The target is the sporulation protein YqfC, from an unclassified member of the Bacillota; the sequence used here may be a single domain of it. The binder is a helical minibinder of 63 residues.

Target sequence: MSWKDRKKQFQKQVANFLDIPGDLMMDLPKVVLVGDVQVFIENHRGILGYTAEQVRISTTLGDLEITGLDLCLKNILPDEIMVEGRIRSIVFKD

Starting binder: SYSLEDLEGTLEIIEQLVQEGKLTIEEAEQIVKDLEEYFEKHGGSEAQLEALKRFMEILKENQ

Co-folded model of the target and the binder:
């Protein structure tokens, strides 16, 4: 089995595991939750709103709503947004 | 990729949050400084850099 054949099998396995078309994966928001205290959002389209109880972020999948207590925006950068606080829920709307 | 429109939309929200008292002017200035540093390190368009400079001027006029 050639290295090209192994690469094709790996790519097929990743696409099947995620159940997502491969060409769509590069536009998806990446959300990383660390416990209930930090969330990092990559591939975002910017902030839509902020209070200590809710952060709203635009994405290609719709508005991402982060709900909690004492939420703070620790980073608002093109490559990531970081929210810190007591995180209760994370919901995509629409 | 992060467009000029994405930046302009973010700055509008930051300005709204300052006007509503949900961010202080000092917090908004720090966000702009962090964005300026980001674009200095990774490259930004002239339009993006100009938008940040004008927004910083607006923040300083409101102090």
């Amino acid at each position: 089995m050639s290295w090209k054949d192994r690469k094709k099998q790996f790519q097929k396995q990743v696409a099947n595991f995620l159940d997502i078309p491969g060409d769509l994966m590069m536009d998806l928001p990446k959300v990383v939750l660390v416990g209930d205290v930090q969330v990092f959002i990559e591939n975002h389209r910017g902030i839509l709103g902020y209070t200590a109880e809710q952060v709203r972020i635009s994405t290609t999948l719709g508005d991402l709503e982060i709900t909690g207590l004492d939420l703070c925006l620790k980073n608002i950068l093109p490559d990531e947004i970081m929210v810190e606080g007591r995180i209760r829920s994370i919901v995509f709307k629409d | 990729s992060y467009s000029l429109e994405d930046l302009e939309g973010t700055l509008e929200i930051i300005e709204q949050l300052v006007q509503e008292g949900k961010l202080t002017i000092e917090e908004a200035e720090q966000i702009v400084k962090d964005l300026e540093e980001y674009f200095e390190k990774h490259g930004g368009s002239e339009a993006q850099l100009e938008a940040l400079k004008r927004f910083m001027e607006i923040l300083k006029e409101n102090q």

The site has two parts. The binder's first helix lies against the target's Ile47, Leu48 and Tyr50, where a loop runs into a strand, and its second helix meets the target loop from Ile76 to Asp79. All structures and binding effects here come from computation, and none from measurement. Each round makes one edit to the template, meaning the best binder so far.

## Round 1: Y2I

Does Y2I compromise predicted recognition of the target? No, recognition improves. Tyr2, in the binder's opening loop, rests on the target's Pro78, whereas Ile2 lies against the target's Arg45, and the binder shifts position.

The binder's Ile13 now reaches the target's Gly49, while its Gln16 and Lys22 gain hydrogen bonds to the target's Tyr50. On the second helix, Leu35, Tyr38 and Phe39 give up contacts with the target's Leu77, Asp79 and Pro78 respectively. The benefit may come from this reseating as much as from isoleucine itself. Y2I enters the template.

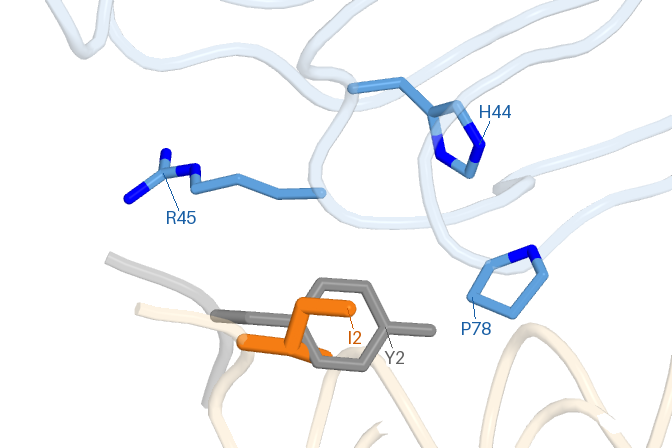
Y2I near the target's His44, Arg45 and Pro78, with the old binder laid onto the new pose (old side chain gray, new one orange, target residues blue). The close-ups each come from a single predicted structure, whose polar contacts are dashed; some don't hold up in repeat predictions, and the text doesn't count them.

## Round 2: Y38F

Would the Y38F variant outcompete the template for the target? No, it is predicted to lose heavily. Tyr38, on the binder's second helix, sits against the target's Pro78, but the variant cannot be placed reliably on the target. Phenylalanine keeps the ring and drops only the hydroxyl, which has no modelled hydrogen bond to the target, so the contacts leave this loss unexplained.

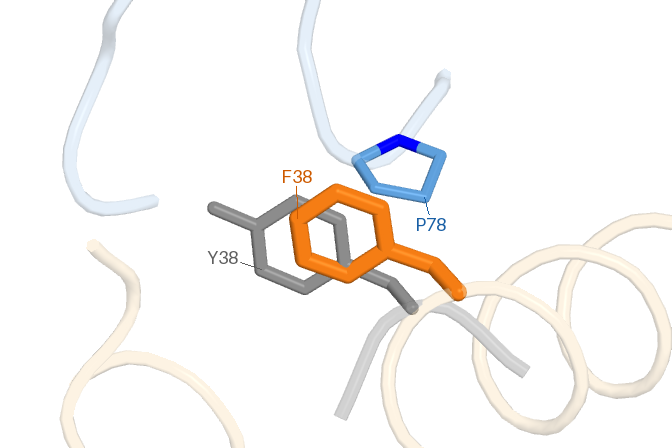
Y38F beside the target's Pro78.

## Round 3: D6Q

If the D6Q variant were made, would it lose grip on the target? Yes, its predicted grip would loosen sharply. Asp6, on the binder's first helix, only grazes the target's Arg45, Leu48 and Ser58, yet with glutamine no dependable complex emerges. A short, negatively charged side chain may suit the neighborhood of Arg45 better than a longer, neutral one.

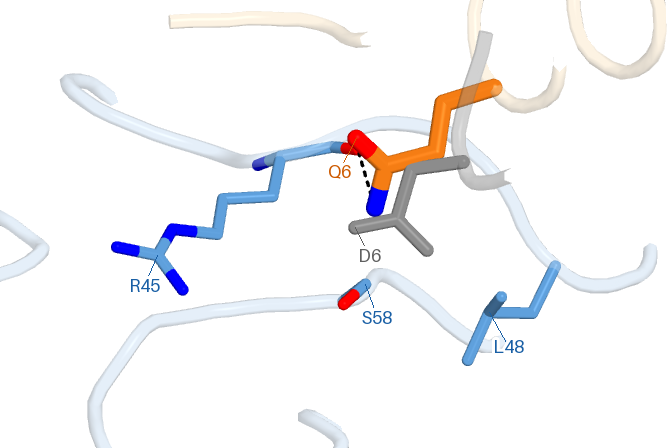
D6Q with the target's Arg45, Leu48 and Ser58.

## Round 4: Q16F

Will the target be bound less tightly after Q16F? Yes, much less tightly, according to the prediction. Gln16, on the binder's first helix, hydrogen-bonds to the backbone of the target's Tyr50. A phenylalanine side chain cannot make that bond, which may be why the variant's placement is uncertain.

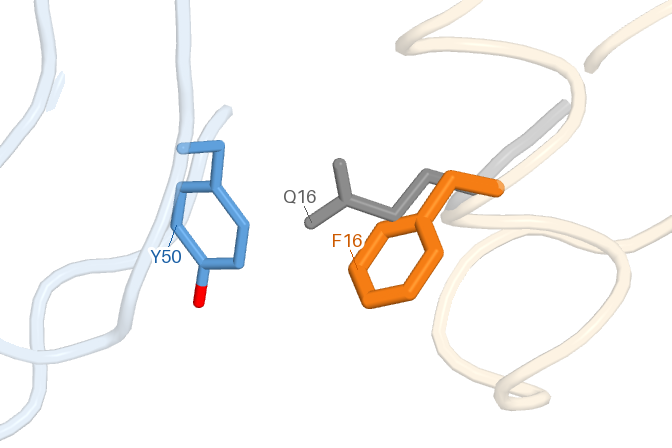
Q16F by the target's Tyr50, with the variant laid onto the earlier design's pose.

## Round 5: I13Y

Is predicted binding lower or higher after I13Y? Far lower. The binder's Ile13 nestles against the target's Ile47, Leu48 and Gly49, and with tyrosine there is no trustworthy binding mode. A long ring with a polar tip is probably a poor match for a spot where the helix runs so close to the target.

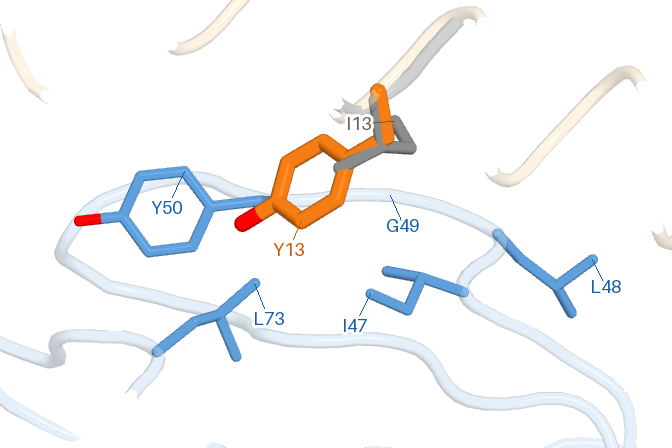
I13Y with the target's Ile47, Leu48, Gly49, Tyr50 and Leu73, the variant laid onto the earlier design's pose.

## Round 6: Y38W

What, is the predicted binding consequence of Y38W? Decline, and a steep one. Tryptophan replaces the binder's tyrosine over the target's Pro78, and the variant finds no convincing position. With both a smaller and a larger ring faring badly, this template seems sensitive to change here, though the contacts do not say why.

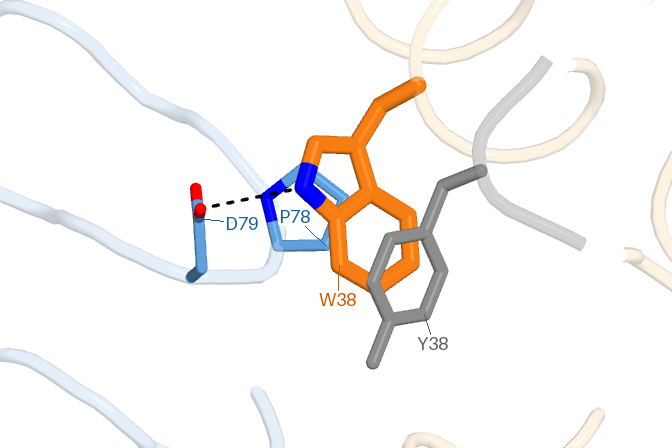
Y38W near the target's Pro78 and Asp79.

## Round 7: K22F

Does K22F compromise predicted recognition of the target? Yes, severely. Lys22, in the loop between the binder's helices, both leans on the target's Tyr50 and hydrogen-bonds to it. Phenylalanine could in principle stack on that ring, but it offers no hydrogen bond, and the variant has no reliable placement. Lysine's pairing of a flexible carbon chain with a polar tip appears to matter.

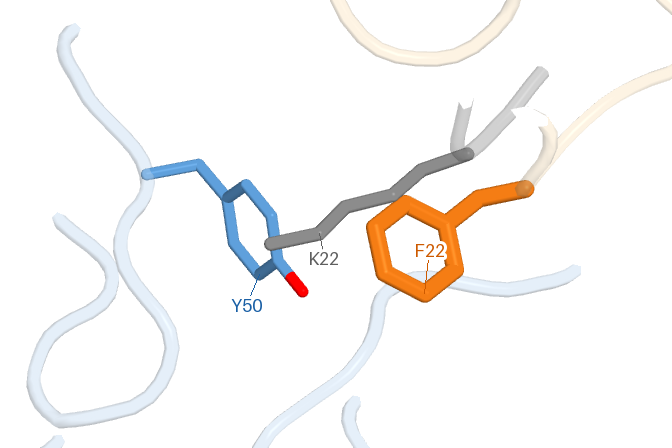
K22F beside the target's Tyr50.

## Round 8: L17Y

Would the L17Y variant outcompete the template? No, it is expected to lose by a wide margin. Leu17, on the binder's first helix, makes a nonpolar contact with the target's Tyr50. With tyrosine the arrangement of the complex becomes doubtful, perhaps because the bigger side chain crowds the target or the binder's own core.

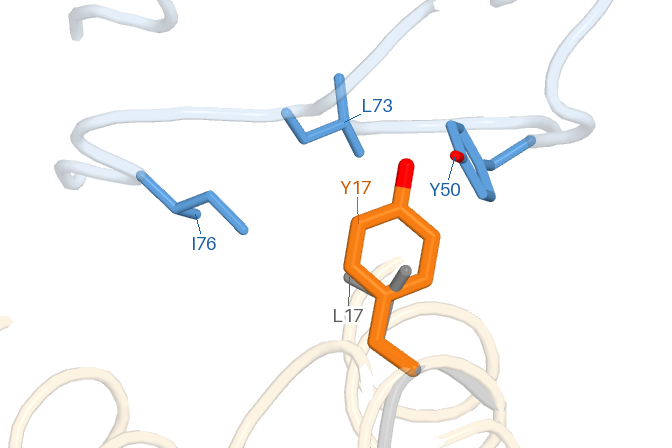
L17Y with the target's Tyr50, Leu73 and Ile76, the variant laid onto the earlier design's pose.

## Round 9: Q16L

If the Q16L variant were made, would it lose grip? Yes, its modelled grip would loosen greatly, leaving no credible complex. Leucine is close to glutamine in size but, like phenylalanine, cannot replace the hydrogen bond from the binder's Gln16 to the backbone of the target's Tyr50. Together, the two edits point to lost polarity more than to excess bulk.

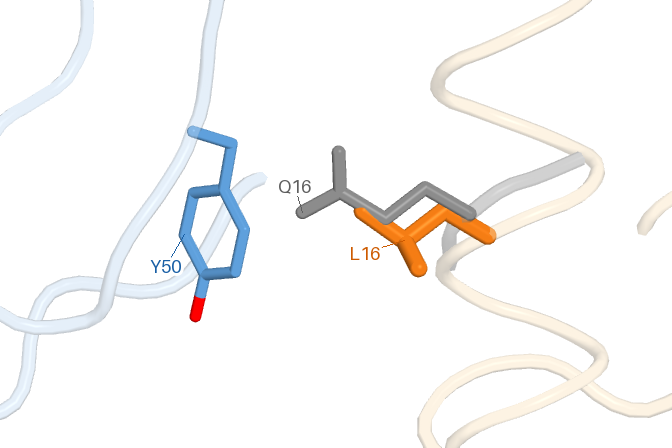
Q16L next to the target's Tyr50.

## Round 10: L35F

Will the target be bound less tightly after L35F? No, it is predicted to be bound much more tightly. Leu35, on the binder's second helix, touches the target's Pro78, while Phe35 covers Leu77 as well. The broad, flat ring probably fills the space against this nonpolar stretch of loop more completely. L35F joins Y2I in the template.

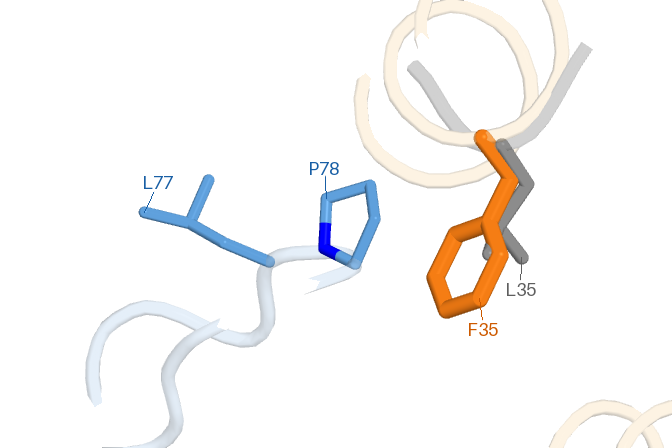
L35F with the target's Leu77 and Pro78.

## Round 11: Y38W with Phe35

Is predicted binding lower or higher after Y38W on the current template? Neither; it is essentially the same. The binder's Trp38 keeps tyrosine's contact with the target's Pro78, and also touches and hydrogen-bonds to Asp79. The binder's Ser1 and Asp6 pick up the target's Arg45, and its Ile2 gains Pro78 while its Asp34 loses it.

The added contacts bring no net benefit, so Tyr38 stays. Only L35F separates this round from round 6, suggesting that Phe35 steadies the interface enough to tolerate tryptophan.

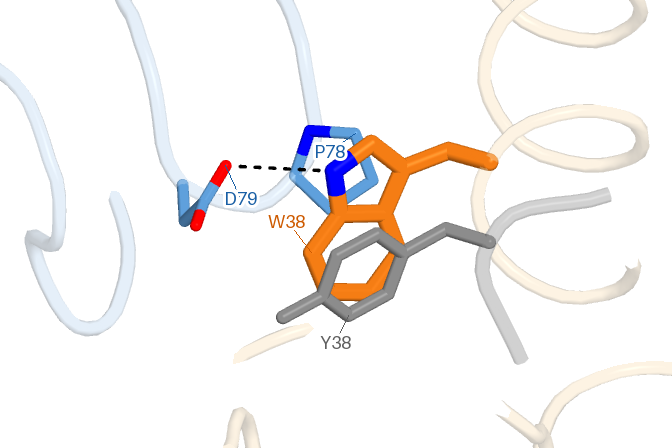
Y38W on the Phe35 template, with the target's Pro78 and Asp79.

## Round 12: D6F

What, is the predicted binding consequence of D6F? Decline, by a large margin. In this template the binder's Asp6 hydrogen-bonds to the target's Ser58. Phe6 trades that bond for packing against the target's Arg45, Leu48 and Ser58, and the binder's Ile13 loses touch with Leu48. Since glutamine also fared badly, aspartate's charge or short reach probably counts for more than extra contact area.

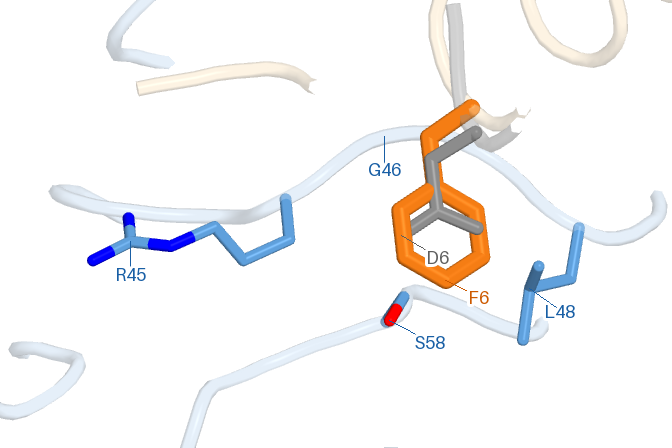
D6F among the target's Arg45, Gly46, Leu48 and Ser58.

## Round 13: I31T

Does I31T compromise predicted recognition of the target? Yes, it does. On the binder's second helix, Thr31 still meets the target's Ile76 as Ile31 did, and the binder's Asp6 gains a contact with the target's Arg45. Threonine is smaller and more polar, however, so it likely makes a poorer partner for a hydrophobic side chain.

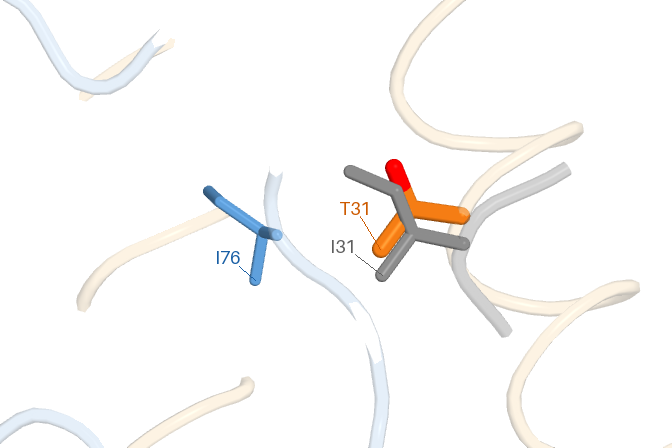
I31T against the target's Ile76.

## Round 14: I13L

Would the I13L variant outcompete the template? No, it is predicted to fall far behind. The binder's Leu13 still touches the target's Ile47 and Gly49 but misses Leu48. The hydrogen bonds from the binder's Gln16 and Lys22 to the target's Tyr50 vanish, as does the contact of its Asp34 with Pro78.

New contacts from the binder's Asp6, Phe35 and Tyr38, to the target's Arg45, Ile76 and Asp79 respectively, do not compensate. Leucine and isoleucine are isomers, so the position of the branch seems to govern how this helix sits.

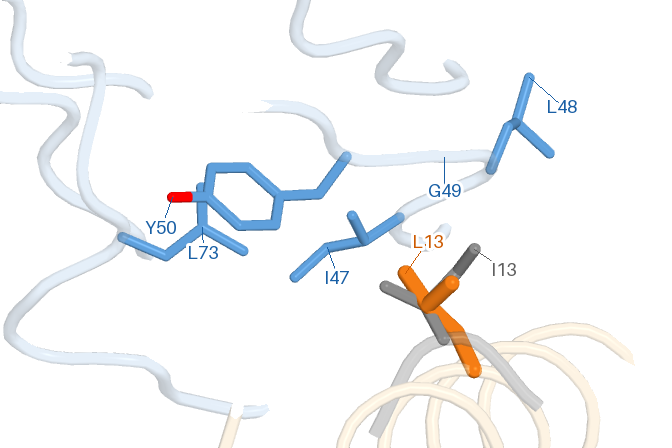
I13L with the target's Ile47, Leu48, Gly49, Tyr50 and Leu73.

## Round 15: G9K

If the G9K variant were made, would it lose grip? No, its computed grip would tighten. Gly9, on the binder's first helix, has no side chain and only brushes the target's Ile47, whereas Lys9 reaches across to lie on Leu48. Its carbon chain probably supplies useful nonpolar contact, and replacing glycine may also steady the helix. G9K is carried into the template.

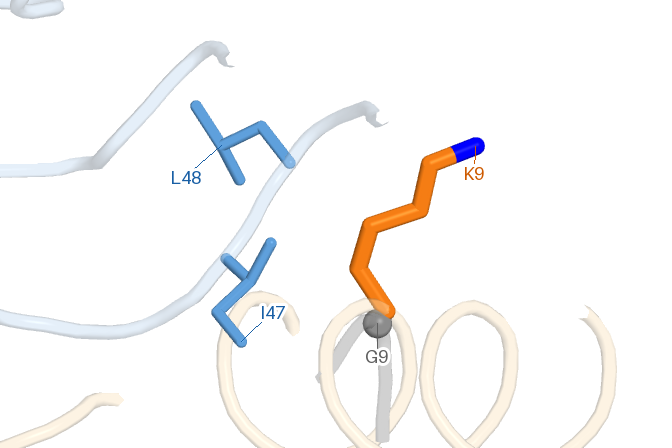
G9K near the target's Ile47 and Leu48.

## Round 16: I13P

Will the target be bound less tightly after I13P? Yes, far less tightly in the prediction, with no dependable placement. Proline gives up the shape that the binder's Ile13 presents to the target's Ile47, Leu48 and Gly49, and it tends to kink helices. As with tyrosine and leucine, the likely problem is a disturbed fit along this stretch.

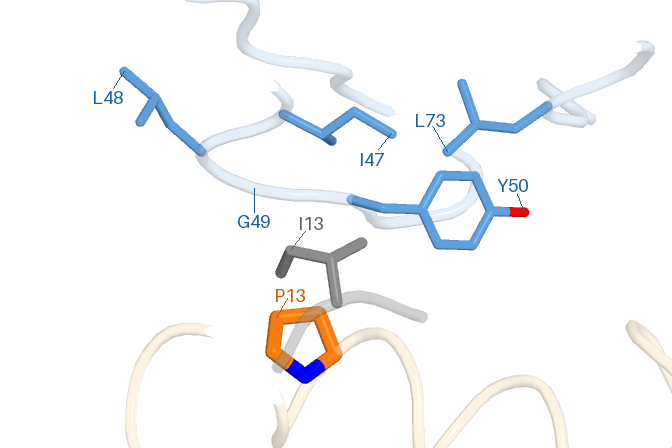
I13P with the target's Ile47, Leu48, Gly49, Tyr50 and Leu73, the variant laid onto the earlier design's pose.

## Round 17: I2E

Is predicted binding lower or higher after I2E? Lower. The binder's Ile2 rests on the target's Arg45. Glutamate might be expected to pair with that arginine, but it makes no lasting contact with the target.

The binder's Asp6 also loses its bond to the target's Ser58, and its Lys9 leaves Leu48. On the second helix, Asp34 moves from the target's Pro78 to Leu77 and Phe35 gains Ile76. Isoleucine probably helps hold the start of the first helix in place.

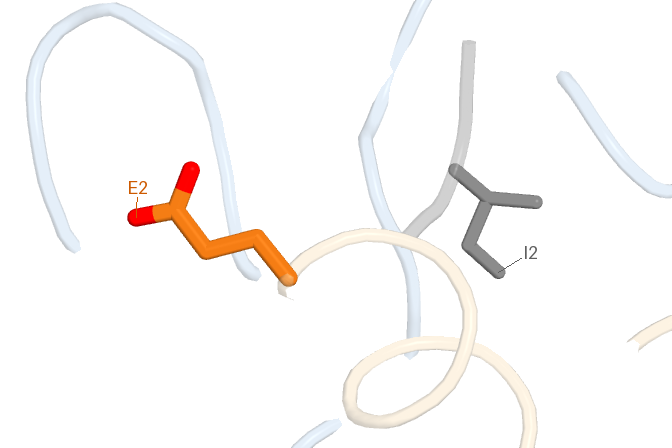
I2E, with the old binder laid onto the new pose and no target residue close enough to be drawn.

## What the target wants

The best design overall carries Y2I, G9K and L35F. It is predicted to bind far better than the starting binder, and its interface is modelled with confidence.

Final binder: SISLEDLEKTLEIIEQLVQEGKLTIEEAEQIVKDFEEYFEKHGGSEAQLEALKRFMEILKENQ

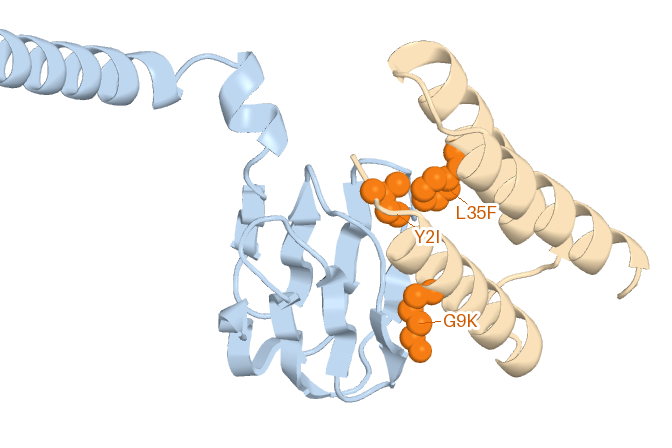
The whole final complex, with the target pale blue, the binder pale orange and the side chains that differ from the start as orange spheres.

Along the target's Ile47 to Tyr50, the predictions favor closely fitted aliphatic side chains: isoleucine at binder position 13, leucine at 17 and the long chain of lysine at 9. The binder's Thr10, never edited, adds packing and hydrogen bonds to the backbone of the target's Ile47. Around these, the favored polar residues are the binder's Asp6 for the target's Ser58, and its Gln16 and Lys22 for Tyr50. At binder position 2, isoleucine against the target's Arg45 is preferred to tyrosine or glutamate.

Along the target's Ile76 to Pro78, the predictions favor broad nonpolar cover: isoleucine at binder position 31, phenylalanine at 35 and tyrosine at 38, with the binder's Asp34 also touching Pro78. Tryptophan at 38 is tolerated with Phe35 present, but adds nothing.

The predictions argue against swapping the binder's hydrogen-bonding residues for hydrophobic ones, lengthening Asp6 to glutamine, reshaping position 13, putting tyrosine at 17 or threonine at 31, and removing the hydroxyl of Tyr38. Several of these were tried only before L35F, and the two Y38W rounds show that an edit's predicted effect can depend on the rest of the binder.